Interviewer: The target is inosine-5'-monophosphate dehydrogenase from Gammaproteobacteria.

Target sequence: MTTTMLVREVMTSPSPFVKQGSDLGEVVKTLLEHGVFGLPVINDQHNLVGFVSEQDCIHTVLVSSYHCEGSPIVDEVMSREVLSVEADMSIIDLAQKMGKNKPKSYPVTEDGQLIGLVTRSAILESLWENRASCDLPNSKT

Starting minibinder: MKGLSKEQKIERFKKLVLTELRNFKLAVENPDKYGYNDKLLIQEGKRVVRWIKKYGKKVEKELQ

Co-folded model of the target and the binder:
């Protein structure tokens, strides 16, 4: 029995997200509601344009407090060079490309459009579950 | 890496297509939650159909 899983099999879909132009309050609310460490940022065409992490938000909240200015928008804090993955990539291939300094979650795209979000935890759970299947012989006498 | 039997390929095809349809159903039922307006739902429906056709052709070739 093959155990090769694809990203589309383990991703959260539809994805949590925030829209370009959203204020920081909306970003924080969405992070906490979904219990995720980062969120894809999309434009009006549902295309991935950025990624914002909890750490980006923490840093920005601290800076905003010192300046006594209005709430920043996600565009000012997000990473514009987003490491995304395709839904048909194997989980094994993705895990091999992950490193200690890589993000804990990856937007999943098709033709630039956001279709899902895959987390390091979901990848680990999939690898562990598939490993257990391989390690448990399926004896039928 | 690809050691699936014909039966396993068909079963995987069914599972993945049903997952895609379930995800699309969620978007249709909760468009604001997932960032879809009517135009984008039509686009998403087209994307889902296109992927199902592509995957179906791939599986069909692998069975023969």
């Amino acid at each position: 029995m093959t155990t090769t899983m694809l990203v589309r099999e383990v991703m959260t879909s539809p994805s949590p997200f925030v829209k370009q132009g959203s204020d920081l309050g909306e970003v924080v609310k969405t992070l906490l509601e979904h219990g995720v460490f980062g969120l894809p940022v999309i434009n009006d065409q549902h295309n991935l344009v950025g990624f914002v992490s909890e750490q980006d938000c923490i840093h920005t909240v601290l800076v905003s407090s010192y300046h006594c200015e209005g709430s920043p928008i996600v565009d000012e804090v997000m990473s514009r060079e987003v490491l995304s993955v395709e839904a048909d990539m194997s989980i094994i291939d993705l895990a091999q490309k992950m490193g200690k300094n890589k993000p804990k979650s990856y937007p999943v795209t098709e033709d630039g459009q956001l279709i899902g979000l895959v987390t390091r935890s979901a990848i680990l759970e999939s690898l562990w579950e598939n490993r257990a299947s391989c390690d448990l012989p399926n004896s039928k006498t | 890496m690809k050691g699936l039997s014909k039966e396993q390929k068909i079963e995987r095809f069914k599972k993945l297509v049903l997952t895609e349809l379930r995800n699309f159903k969620l978007a249709v039922e909760n468009p604001d939650k997932y960032g879809y307006n009517d135009k984008l739902l039509i686009q998403e429906g087209k994307r889902v159909v296109r992927w199902i056709k592509k995957y179906g052709k791939k599986v069909e070739k692998e069975l023969q």

Designer: Every structure and outcome here is a model's prediction, with no experimental test behind it.

Interviewer: How does the binder fare with Gln8Glu in its first helix and Trp51Tyr in its second?

Designer: It is predicted to bind worse than the start, which remains the incumbent. Binder Gln8 has no lasting contact, while Trp51 rests against target Arg8. The edited binder cannot be placed reliably, so its contacts are unknown and neither edit can be singled out.

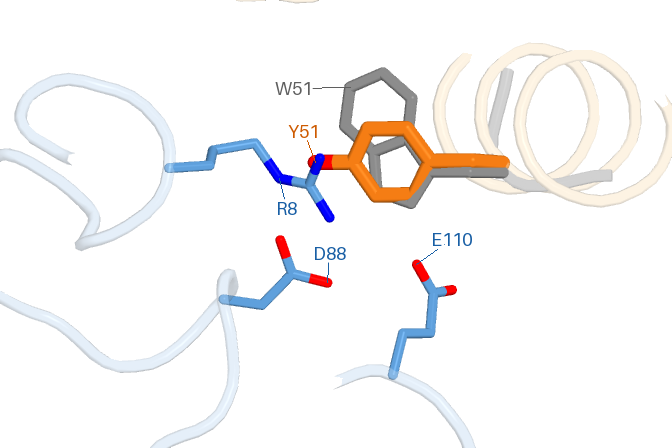
Trp51Tyr is overlaid on the earlier pose near target Arg8, Asp88 and Glu110, with the old side chain gray, the new one orange and target residues blue. Each close-up shows one of several predicted models, with close polar atoms joined by dashes; some don't hold up in repeat predictions, and the text doesn't count them.

Interviewer: What about Glu20Asp, Trp51Glu and, in the loop between the helices, Tyr36His?

Designer: The calculation disfavors them. In the incumbent, Glu20 forms a salt bridge with target Arg8, Trp51 leans on that same arginine, and Tyr36 packs and hydrogen-bonds with target His46. All three replacements are smaller and may fall short of those partners, though there is no dependable pose to check.

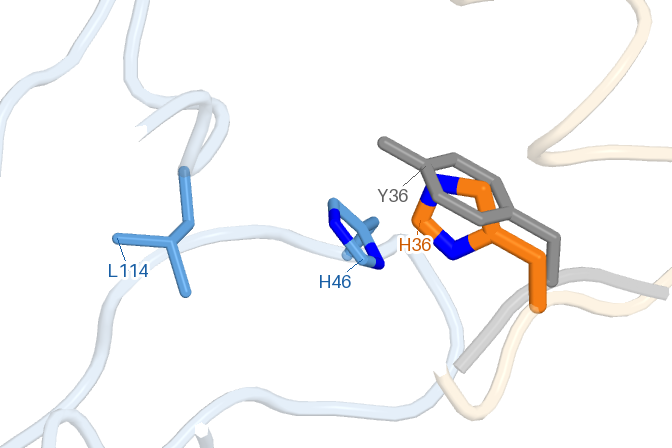
Tyr36His is superimposed on the earlier pose beside target His46 and Leu114.

Interviewer: And Arg47Lys alone, in the second helix?

Designer: Predicted affinity is lower. Although close to the like-charged target Arg8, binder Arg47 lies against target Glu110 and Ile115 and makes a salt bridge with the glutamate. Lysine keeps the charge yet leaves the pose uncertain, suggesting that arginine's reach or flat guanidinium group matters.

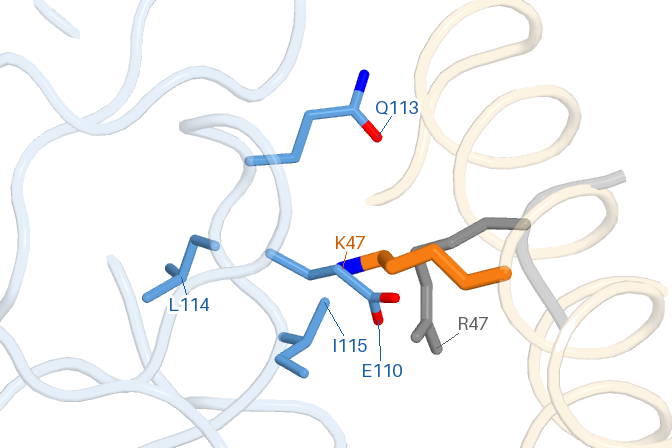
Arg47Lys is shown on the earlier pose with target Glu110, Gln113, Leu114 and Ile115.

Interviewer: What happens with Arg12Ser, Asn23Tyr and Tyr36Glu?

Designer: That design is a poorer predicted binder. On the incumbent's first helix, Arg12 pairs with target Glu9 and hydrogen-bonds to the backbone of target Thr4, while Asn23 hydrogen-bonds to target Ser13 and touches target Pro14. These contacts are all at risk, as is binder Tyr36's hold on target His46, but no clear pose shows which matters most.

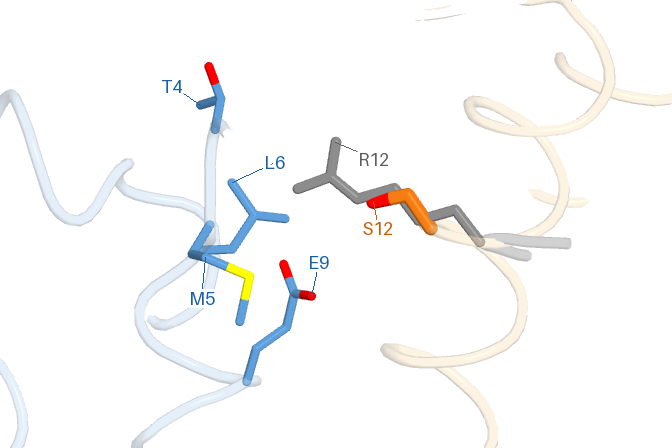
Arg12Ser is laid onto the earlier pose near target Thr4, Met5, Leu6 and Glu9.

Interviewer: How about Asn23Leu, Tyr34Arg and Arg47Met?

Designer: The combination is predicted to bind worse, and its placement is unresolved. Leucine cannot make asparagine's hydrogen bond to target Ser13, methionine cannot form a salt bridge with target Glu110, and the binder's loop loses the ring lying on target Pro14. Any of these could contribute.

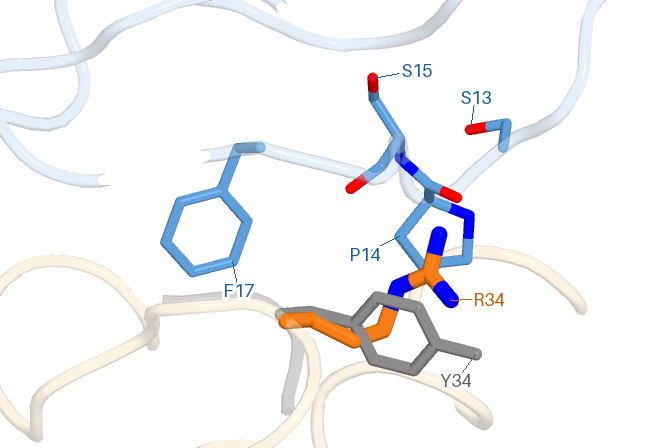
Tyr34Arg is overlaid on the earlier pose by target Ser13, Pro14, Ser15 and Phe17.

Interviewer: What does Arg12Thr do by itself?

Designer: It lowers predicted affinity, with no reliable pose. Threonine is short and neutral, so it gives up the salt bridge to target Glu9 and probably cannot reach the backbone of target Thr4. This isolated edit suggests that binder Arg12 is an anchor.

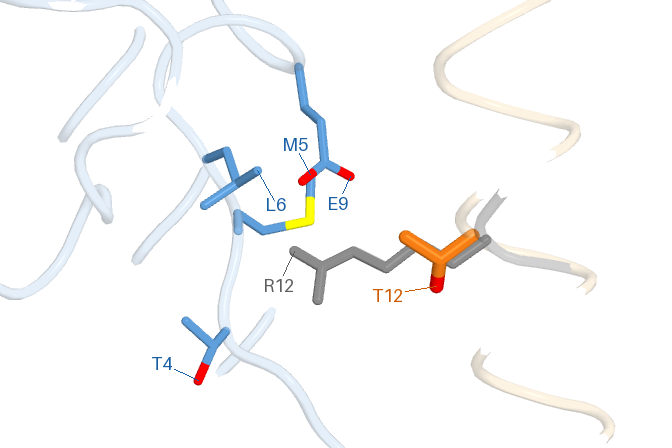
Arg12Thr is placed on the earlier pose alongside target Thr4, Met5, Leu6 and Glu9.

Interviewer: And Gln43Ile, in the second helix?

Designer: It is predicted to bind far better and becomes the incumbent. The glutamine only grazes target Gln45 and Gln113, whereas isoleucine packs against Gln45, perhaps because a compact nonpolar group suits that side chain's methylenes. Elsewhere, binder Lys33 and Tyr34 gain contacts with target His34, while binder Leu40 loses target Gln45 and binder Arg50 loses its bridge to target Asp111. The benefit may therefore involve a wider resettling of the interface.

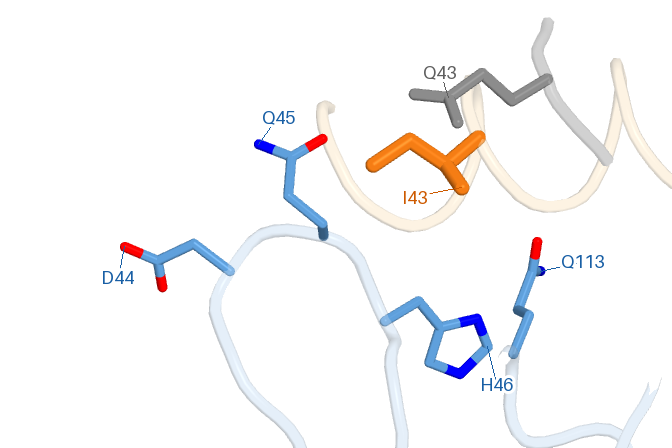
Gln43Ile appears with target Asp44, Gln45, His46 and Gln113.

Interviewer: What comes of adding Lys39Glu and Trp51Tyr, both in the second helix?

Designer: The calculation favors the pair, and both carry forward. Binder Lys39 skims target Asp44 and Gln45, but the glutamate has no steady partner. The tryptophan touches target Arg8 and Glu110, and tyrosine keeps only Arg8; binder Met1 also leaves target Thr3. These contacts do not explain the gain. Trp51Tyr appears in a disfavored design too, so it cannot be credited alone.

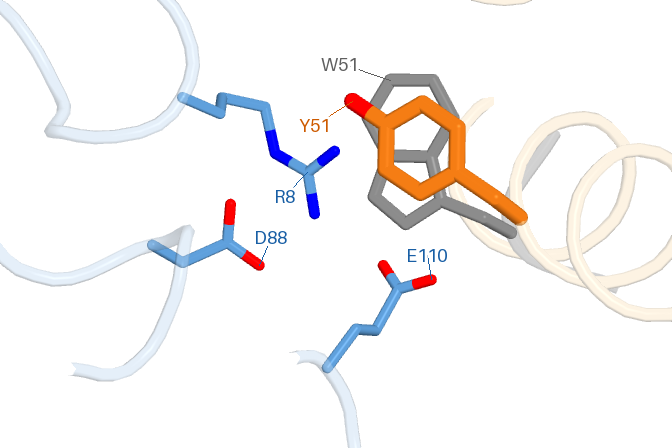
Trp51Tyr is shown beside target Arg8, Asp88 and Glu110.

Interviewer: How do Leu16Phe, Asn23Met and Glu44Lys compare with that incumbent?

Designer: Predicted affinity is much lower, and the binder sits differently. Its Leu16 lies against target Arg8 and Glu9, whereas phenylalanine merely brushes target His34 and Gly35. Binder Met23 touches target Pro14 and Pro16 without the hydrogen bond to target Ser13. The charge reversal at binder position 44 trades a hydrogen bond with target Gln113 for one to the backbone of target Met11. Together they seem incompatible with the original fit.

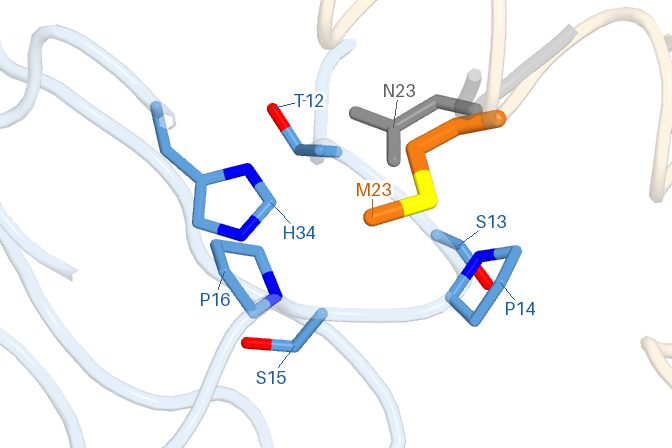
Asn23Met is shown near target Ser13, Pro14, Pro16 and His34, with the old binder laid onto the new pose.

Interviewer: What about Thr19Leu, in the first helix?

Designer: Predicted affinity is about the same, so the incumbent stays. Threonine has no regular partner, and leucine only just reaches target Arg8 and Glu9, while binder Asn23 loses its packing with target Pro14. The added bulk apparently buys little.

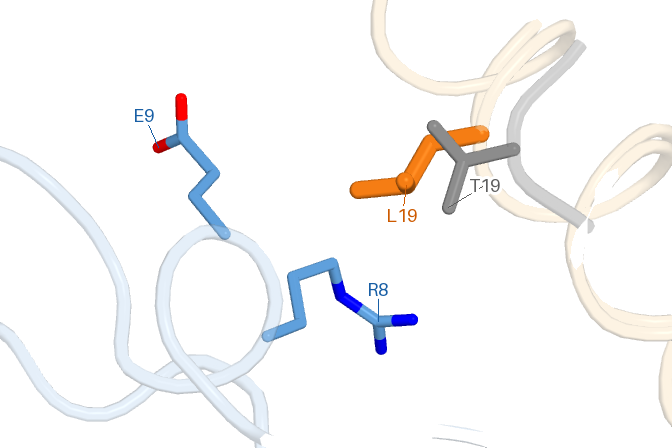
Thr19Leu appears next to target Arg8 and Glu9.

Interviewer: And Glu20Asp, Leu40Pro and Tyr51Met?

Designer: They are strongly disfavored by the calculation, with no trustworthy pose. The incumbent's Leu40 nestles among target Phe17, Lys19, Ile42 and His46; proline would fill less of that space and may distort the second helix. The other edits alter two partners of target Arg8, so proline need not be the only cause.

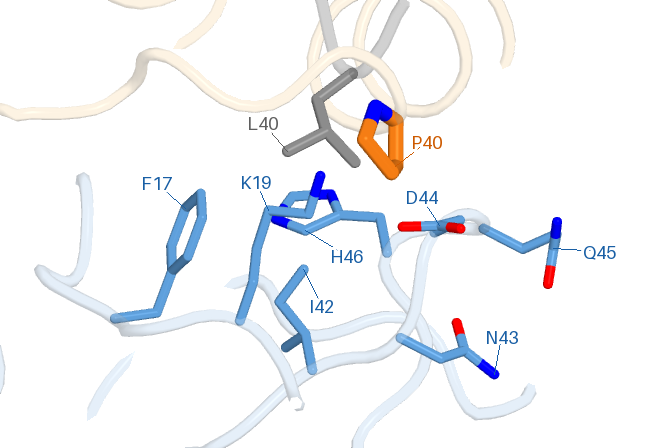
Leu40Pro is overlaid on the earlier pose among target Phe17, Lys19, Ile42 and His46.

Interviewer: What does Tyr36Glu do on its own?

Designer: It makes a much poorer predicted binder that cannot be placed with confidence. In the incumbent, this loop tyrosine rests against target Phe17 and His46. A flexible, charged glutamate is probably a poor substitute for an aromatic face against those rings.

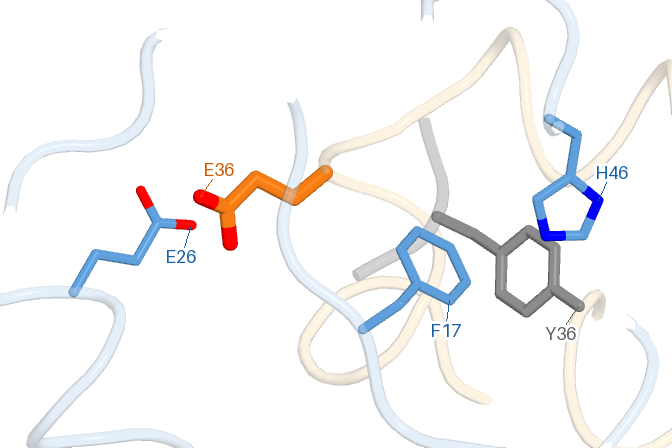
Tyr36Glu is superimposed on the earlier pose near target Phe17, Glu26 and His46.

Interviewer: How about Lys54Arg, in the second helix?

Designer: The calculation has no real preference, and the edit is not kept. Lysine lacks a stable contact, whereas arginine forms a salt bridge with target Asp111. An extra bridge evidently need not raise predicted affinity.

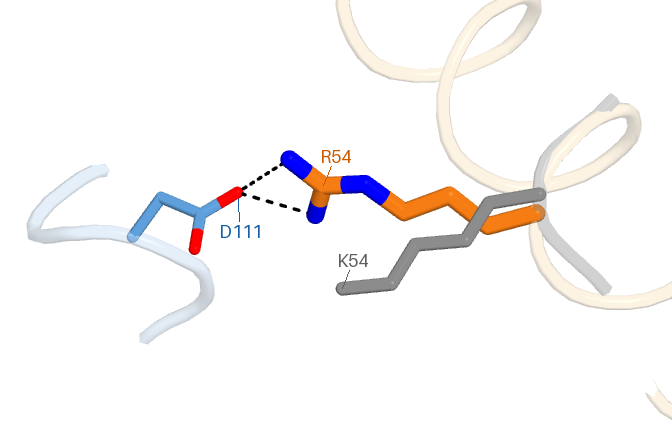
Lys54Arg is shown with target Asp111.

Interviewer: What if Thr19Leu comes with Asp38Glu?

Designer: Predicted binding is essentially unchanged, and the incumbent stands. Leucine again grazes target Arg8 and Glu9 as binder Asn23 slips off target Pro14. Neither acid at binder position 38, in the second helix, engages the target consistently.

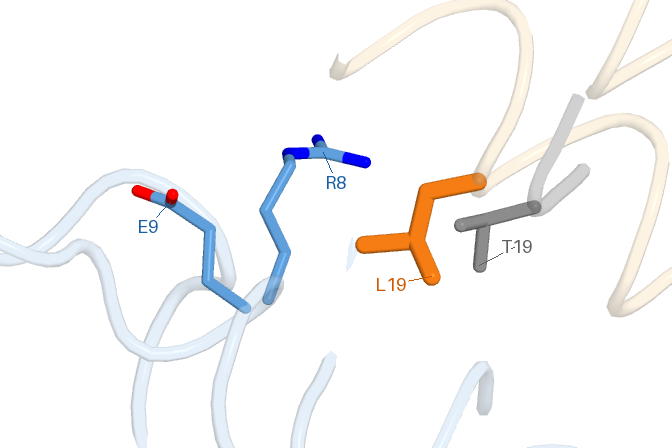
Thr19Leu is drawn beside target Arg8 and Glu9.

Interviewer: And Leu26Glu, Lys54Arg and Glu60Leu?

Designer: This design is a better predicted binder and becomes the incumbent. Its Glu26, in the first helix, lies on target Pro14 as the leucine does, and position 60 has no persistent contact either way. Binder Arg54 bridges to target Asp111, binder Arg50 regains its own bridge there, and binder Tyr34 adds packing with target Ser15 and Pro16. Since Lys54Arg alone is neutral, the gain seems to need at least one of the other edits.

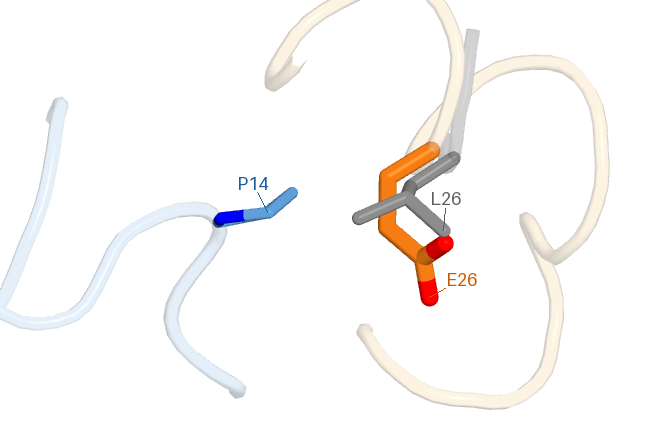
Leu26Glu appears beside target Pro14.

Interviewer: What happens with Ile43Asn, Glu44Asp and Arg54Lys?

Designer: The design is predicted to bind far worse. Isoleucine's packing against target Gln45 dwindles to glancing contacts. The incumbent's Glu44 leans on target His46 and hydrogen-bonds to target Gln113, but the shorter aspartate hardly reaches either. Both bridges to target Asp111 disappear, binder Tyr34 loses target Ser15, and binder Leu40 loses target Lys19. The losses probably add up.

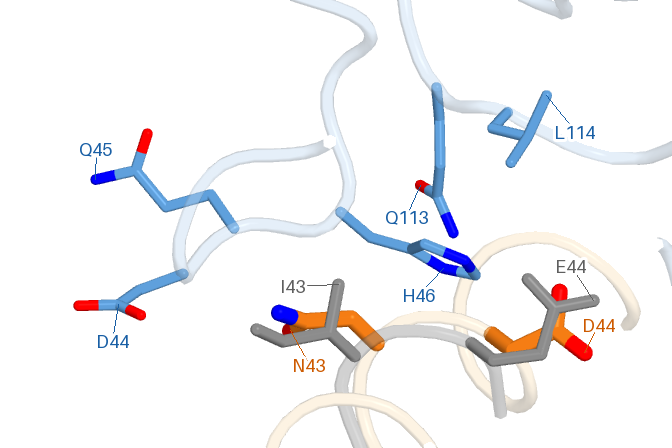
Ile43Asn and Glu44Asp are shown with target Asp44, Gln45, His46, Gln113 and Leu114.

Interviewer: Which design is best overall?

Designer: The one carrying Leu26Glu, Lys39Glu, Gln43Ile, Trp51Tyr, Lys54Arg and Glu60Leu. It is predicted to bind far better than the start, with a confidently modelled interface.

Its sequence: MKGLSKEQKIERFKKLVLTELRNFKEAVENPDKYGYNDELLIIEGKRVVRYIKRYGKKVLKELQ

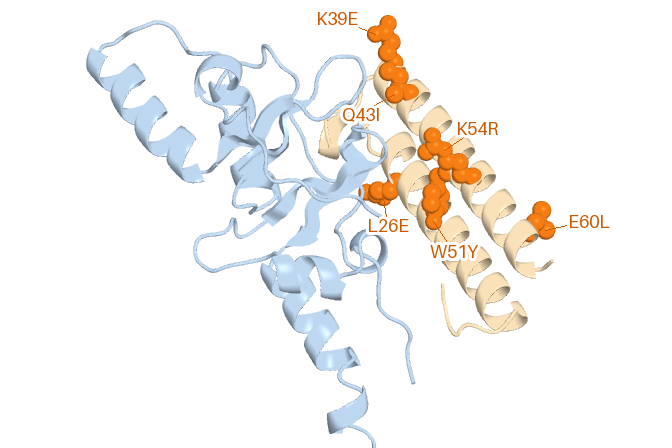
The whole final complex shows the target in pale blue and the binder in pale orange, with side chains that differ from the start as orange spheres.

Interviewer: What does this target want from a binder?

Designer: The predictions favor nonpolar packing around target Phe17, Gln45 and His46, supported by long charged side chains. Single edits make the clearest case for four binder residues: isoleucine at 43, aromatic tyrosine at 36, and arginines at 12 and 47, facing target Glu9 and Glu110 respectively.

Combined edits give more tentative support to binder Leu16 and Leu40 for packing, Asn23 and Tyr34 along the target's Pro14 loop, Glu20 and an aromatic residue at 51 beside target Arg8, and Glu44 reaching target Gln113. Binder arginines at 50 and 54 complement target Asp111, though adding Arg54 alone brings no predicted gain.

The calculations argue against shortening the anchoring side chains, substituting lysine for binder Arg47 or putting an acid at 36, and, less certainly, against proline at 40 or a charge reversal at 44.